Side-chain recognition between a helical minibinder and TrkA

A protein surface that mixes hydrocarbon side chains with charged ones poses a double problem. A partner must cover the nonpolar groups without crowding them, and must compensate any charge that it takes out of water. The site considered here, a largely helical face of the bacterial Trk system potassium uptake protein TrkA, is such a surface.

Target sequence: MRIVFVGASELTITTARLLMDRGNEIIIIDSDKNKIEELSENLDCSFLHGDGSHPQILREADPKHTDILFCLTDNDQNNIIAALVGRTLGFKRVVLNIHEWEFENICLELGLEDIIIPSRTISRYLADMVAGVDILELSTVMKGEARFYTFTIDQEHTHQTIDDLELPDQARAIFFYRDGDFFLTEKDIKLQEGDELVLICHSEVLDKLKEKFSPSQTASNHNHDTQEQSSGKE

Starting 84-residue minibinder: MSETERQKIEVRAEIRQAQIDIGLYKRIKANIFARYIARNARLGSGRERRENKADYQYHDALMNKILDDAYELLEMLQEELRAL

Every structure and every judgement of binding here comes from computation, not experiment. Each candidate is made from the best design so far, the incumbent, and compared with it. All changes are in the binder, which meets the target with two helices.

Versus the starting design, His59Phe/Leu62Phe is predicted to bind far worse. On the binder's second helix, Leu62 rests against target Gln77, Phe103 and Ile106, while His59 only grazes target Glu102. The candidate has no reliable modelled placement. An aromatic ring may be too bulky at position 62, but the two changes cannot be separated.

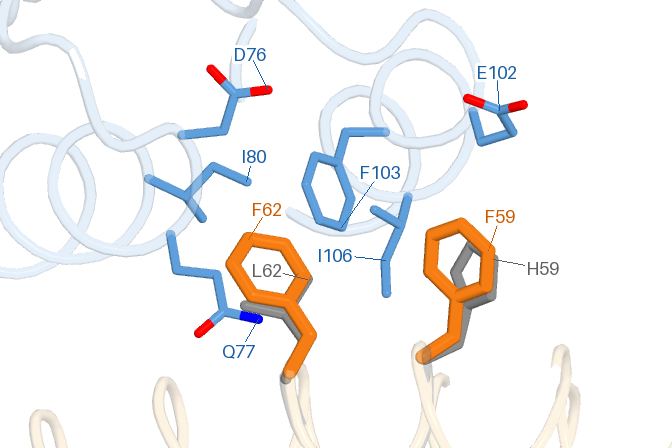
His59Phe/Leu62Phe overlaid on the incumbent's pose near target Gln77, Glu102, Phe103 and Ile106, with old side chains gray, new ones orange and target residues blue. Only one of the repeated predictions is pictured each time, with dashes for its possible hydrogen bonds; only those that persist from model to model count as bonds in the text.

Leu73Phe seems to hurt predicted binding severely. Leu73, further along the second helix, sits among target Pro55, Thr88 and Leu89, and with phenylalanine no convincing complex emerges. Both side chains are nonpolar, so size or shape is the likely difficulty.

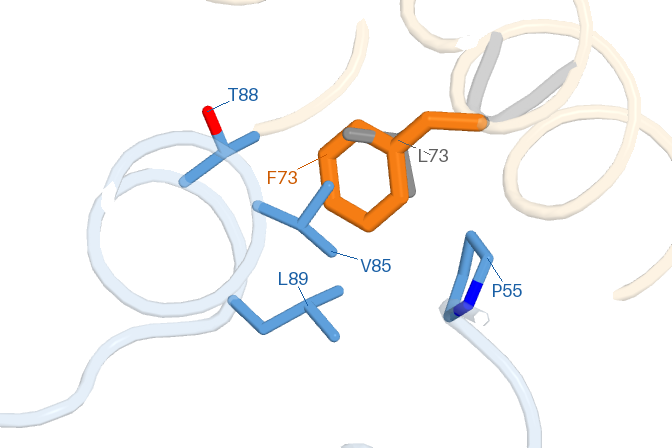
Leu73Phe overlaid on the incumbent's pose beside target Pro55, Val85, Thr88 and Leu89.

Following Leu62Thr, computed binding is greatly reduced, and the binder's position becomes uncertain. Threonine is shorter and more polar than leucine, and probably cannot reproduce its fit against target Phe103 and Ile106. Its branch next to the backbone also suits a helix less well.

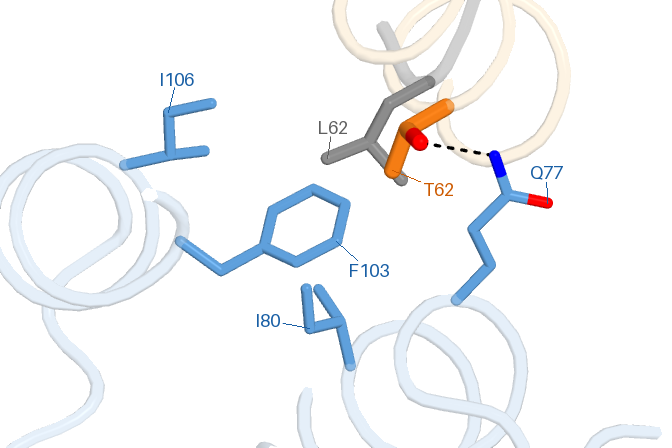
Leu62Thr with target Gln77, Ile80, Phe103 and Ile106.

With Leu24Phe included, the binder is expected to fall far short of the incumbent. Leu24, on the first helix, only brushes target Glu109, yet the candidate cannot be placed with confidence. So slight a contact does not explain the loss.

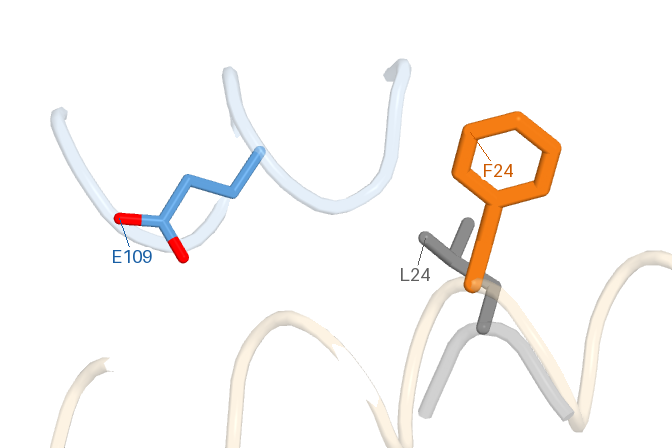
Leu24Phe overlaid on the incumbent's pose near target Glu109.

Against the incumbent, Glu10Lys/Glu14Asn is predicted to bind far worse. On the first helix, Glu10 lies against target Lys64, and Glu14 forms salt bridges with target Arg59 and Lys64. The candidate has no dependable pose. Putting a positive charge near these basic residues while removing both acids plausibly causes repulsion.

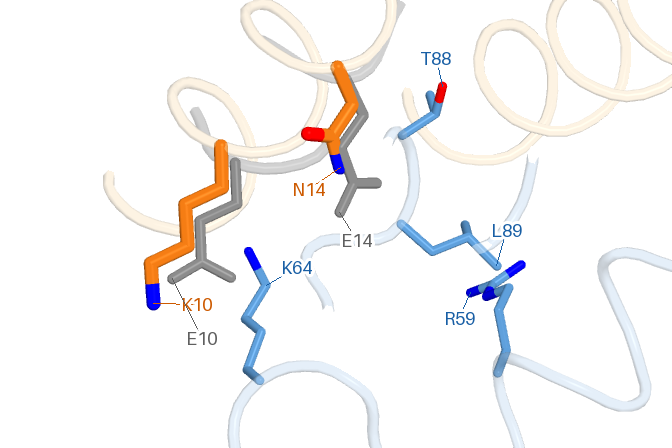
Glu10Lys/Glu14Asn with target Arg59, Lys64, Thr88 and Leu89.

Tyr25Glu/Leu62Ile appears to damage modelled binding badly, leaving the complex ill defined. Tyr25, on the first helix, covers target Leu84 and Leu110, where a carboxylate would be costly to bury. Isoleucine keeps the volume of Leu62 but moves its branch. Either change could be responsible.

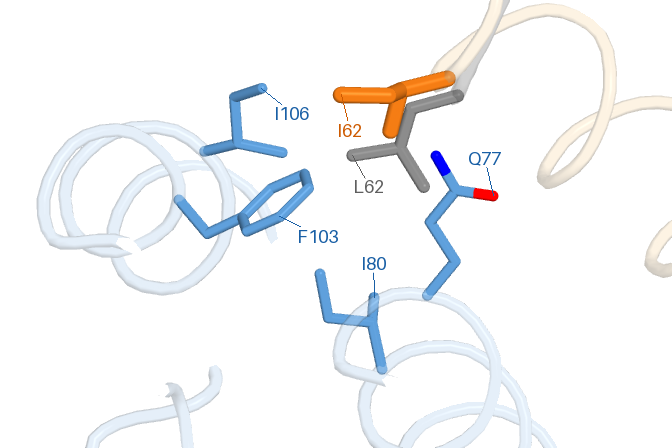
Leu62Ile with target Gln77, Ile80, Phe103 and Ile106.

Following Asp55Arg/Tyr58Ser, predicted binding is enhanced, and this candidate becomes the incumbent. On the second helix, Asp55 has no steady partner, whereas Arg55 forms a salt bridge with target Glu102. Ser58 gives up most of the tyrosine's contact with target Phe103, but binder His59 now settles against that ring. Binder Leu62 also gains target Ile80, while binder Met63 loses target Ile106. The new ion pair is an attractive explanation, although neither change is tested alone.

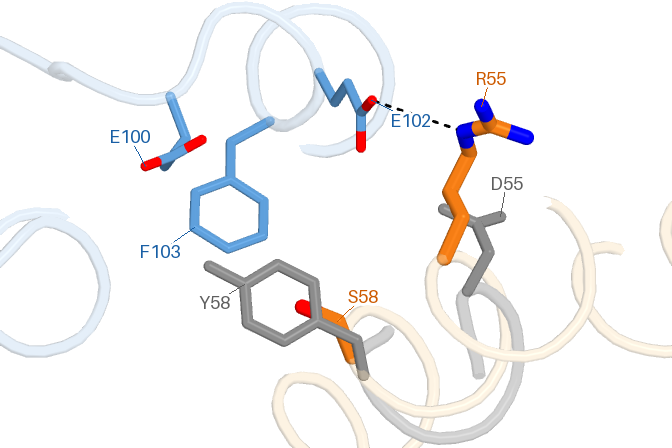
Asp55Arg/Tyr58Ser with target Glu100, Glu102 and Phe103.

A binder carrying Glu14Asp/Ile66Gln is expected to underperform the new incumbent by a wide margin. Aspartate shortens the acid that reaches target Arg59 and Lys64, and glutamine puts an amide where Ile66, on the second helix, meets target Leu84. Burying that amide may be the cost, but there is no trustworthy pose to show it.

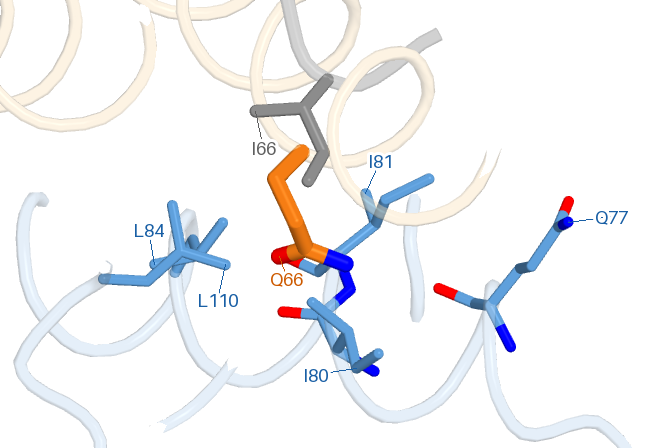
Ile66Gln overlaid on the incumbent's pose near target Ile80, Ile81, Leu84 and Leu110.

Versus the incumbent, Leu62Val/Leu77Arg is computed to bind far worse, with no settled placement. Valine may be too short to span target Gln77, Ile80, Phe103 and Ile106 as Leu62 does. Leu77, late in the second helix, lightly touches target Arg59, Thr88 and Leu89, so arginine there could also meet a like charge.

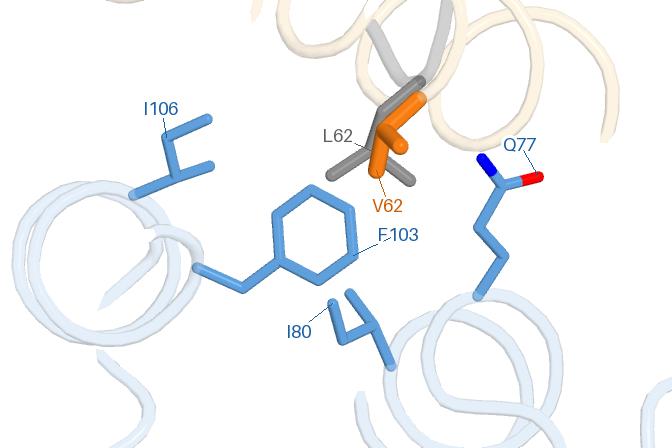
Leu62Val overlaid on the incumbent's pose among target Gln77, Ile80, Phe103 and Ile106.

Arg55Lys/Leu62Asp seems very harmful to predicted binding, and its contacts cannot be assigned. Lysine retains the charge that pairs with target Glu102, whereas aspartate brings a charge into the mostly nonpolar surroundings of Leu62. The latter is the likelier cause, by inference only.

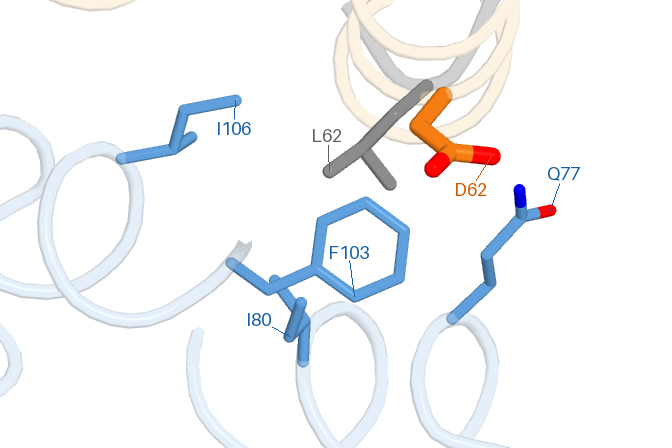
Leu62Asp overlaid on the incumbent's pose among target Gln77, Ile80, Phe103 and Ile106.

After Glu14Leu, modelled binding is stronger, and the change is carried forward. Position 14 trades its salt bridges with target Arg59 and Lys64 for nonpolar contact with target Leu89. Elsewhere, binder Tyr25 gains contact with target Leu84, while binder Glu10 and Leu62 lose their packing against target Lys64 and Ile80, respectively. Exposed ion pairs often yield little because water competes for both charges, so covering a leucine may be worth more here.

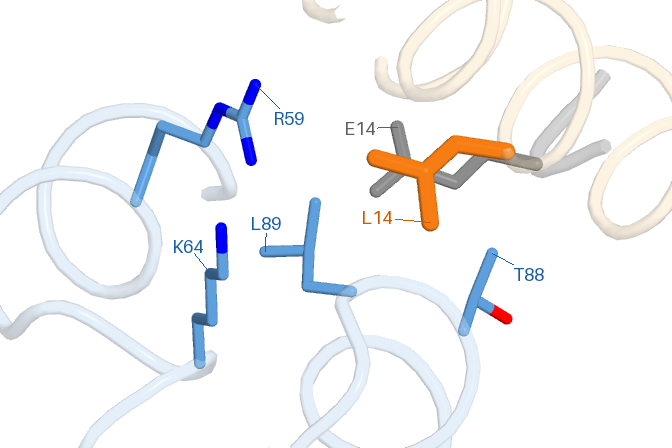
Glu14Leu with target Arg59, Lys64, Thr88 and Leu89.

With Ile28Val/Asp69Thr included, the binder is expected to outbind the incumbent by a large margin, and both changes are kept. Val28, on the first helix, preserves isoleucine's contacts with target Glu109 and Leu110. Thr69, on the second, keeps aspartate's contact with target Ile81 and adds Pro55. Binder Leu24 and Glu72 now reach target Leu110 and Pro55, respectively, and binder Lys65 leaves target Ile81 to hydrogen-bond with target Gln77. Removing a charge from beside nonpolar groups may account for the gain, but the credit belongs to the pair.

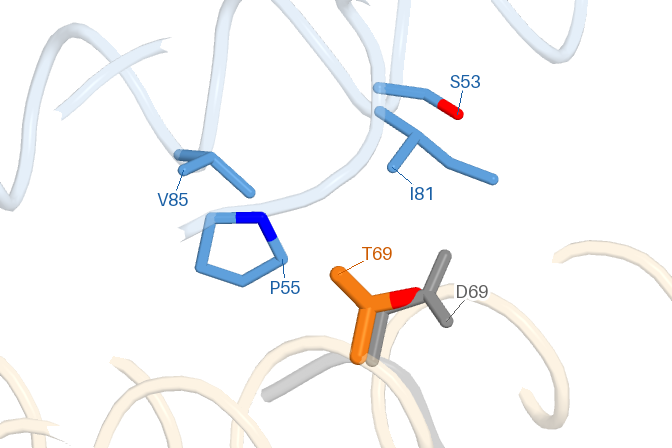
Asp69Thr with target Ser53, Pro55, Ile81 and Val85.

Compared with this incumbent, Val11Met/Ile32Leu is predicted to bind about equally well, and is not adopted. Both positions are on the first helix. Methionine, like valine, hardly reaches target Arg59, and Leu32 makes less contact with target Ile106 than isoleucine does. Binder Gln17 also loses target Thr88, suggesting some tolerance in these contacts.

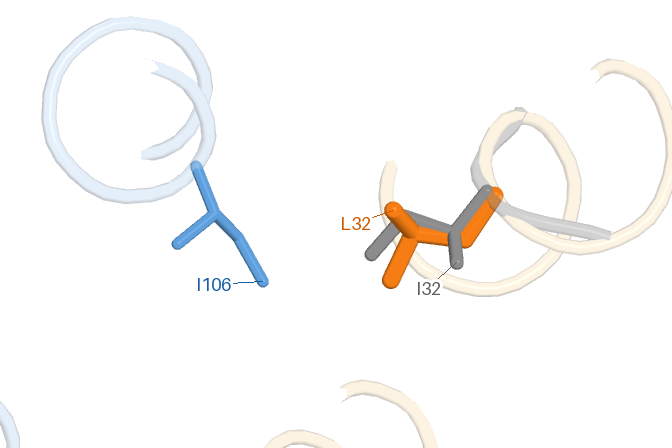
Ile32Leu beside target Ile106, with the incumbent overlaid on the candidate's pose.

Glu10Ala/Lys65Arg seems to matter little for computed binding, so the incumbent stays. Alanine removes the salt bridge that Glu10 makes with target Lys64 in the incumbent. Arg65 keeps the hydrogen bond to target Gln77, adds one to Asn78 and lies against Ile81. The effects could cancel, or both could be small.

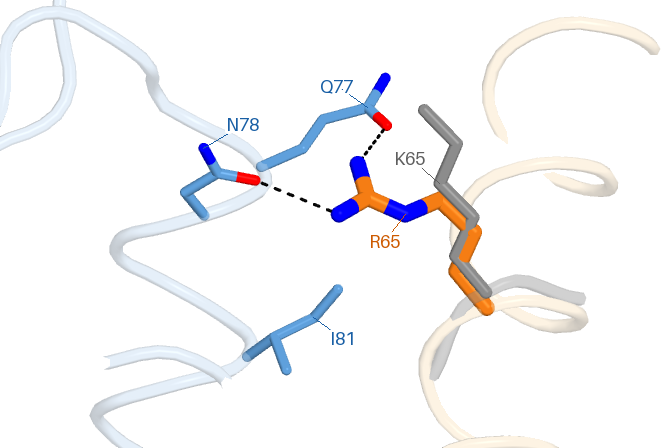
Lys65Arg, from Glu10Ala/Lys65Arg, with target Gln77, Asn78 and Ile81.

Following Lys65Arg alone, predicted binding is essentially unaltered, and lysine is retained. Arginine makes the same added contacts, while binder Glu72 loses target Pro55. Extra contacts evidently need not improve a design, and the similar outcome with and without Glu10Ala suggests that the salt bridge at position 10 contributes little.

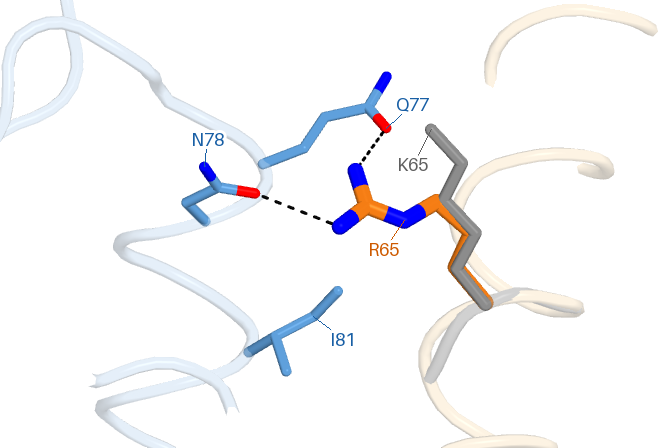
Lys65Arg alone with target Gln77, Asn78 and Ile81.

The best design of the series carries Glu14Leu/Ile28Val/Asp55Arg/Tyr58Ser/Asp69Thr. It has a confidently modelled interface and is predicted to bind far better than the start.

Final sequence: MSETERQKIEVRALIRQAQIDIGLYKRVKANIFARYIARNARLGSGRERRENKARYQSHDALMNKILDTAYELLEMLQEELRAL

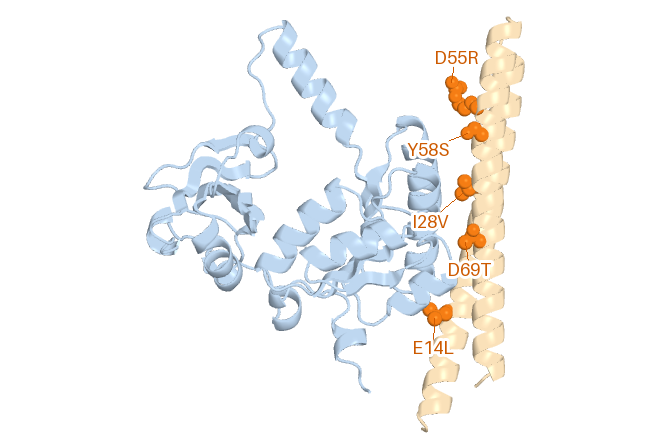
The whole final complex, with the target pale blue, the binder pale orange and side chains that differ from the start as orange spheres.

The predictions favor a closely fitted, largely nonpolar face. On the binder, this means leucine at 62 against target Gln77 and Phe103, leucine at 73 among target Pro55, Val85, Thr88 and Leu89, and leucine at 14 against target Leu89. Leucine is also preferred to phenylalanine at 24. Paired changes give less direct support to binder Tyr25 and Ile66 over target Leu84, to the small, uncharged Val28 and Thr69 together, and to Arg55, facing target Glu102, together with Ser58. Binder Arg35 and Glu80 pair with target Glu109 and Arg59 but are untested, while positions 10, 11, 32 and 65 tolerate the substitutions tried.

The predictions disfavor aromatic bulk at binder positions 24 and 73, and every candidate that replaces Leu62. With less certainty, they also argue against polar side chains at 25 and 66, and against added positive charge near target Arg59 and Lys64.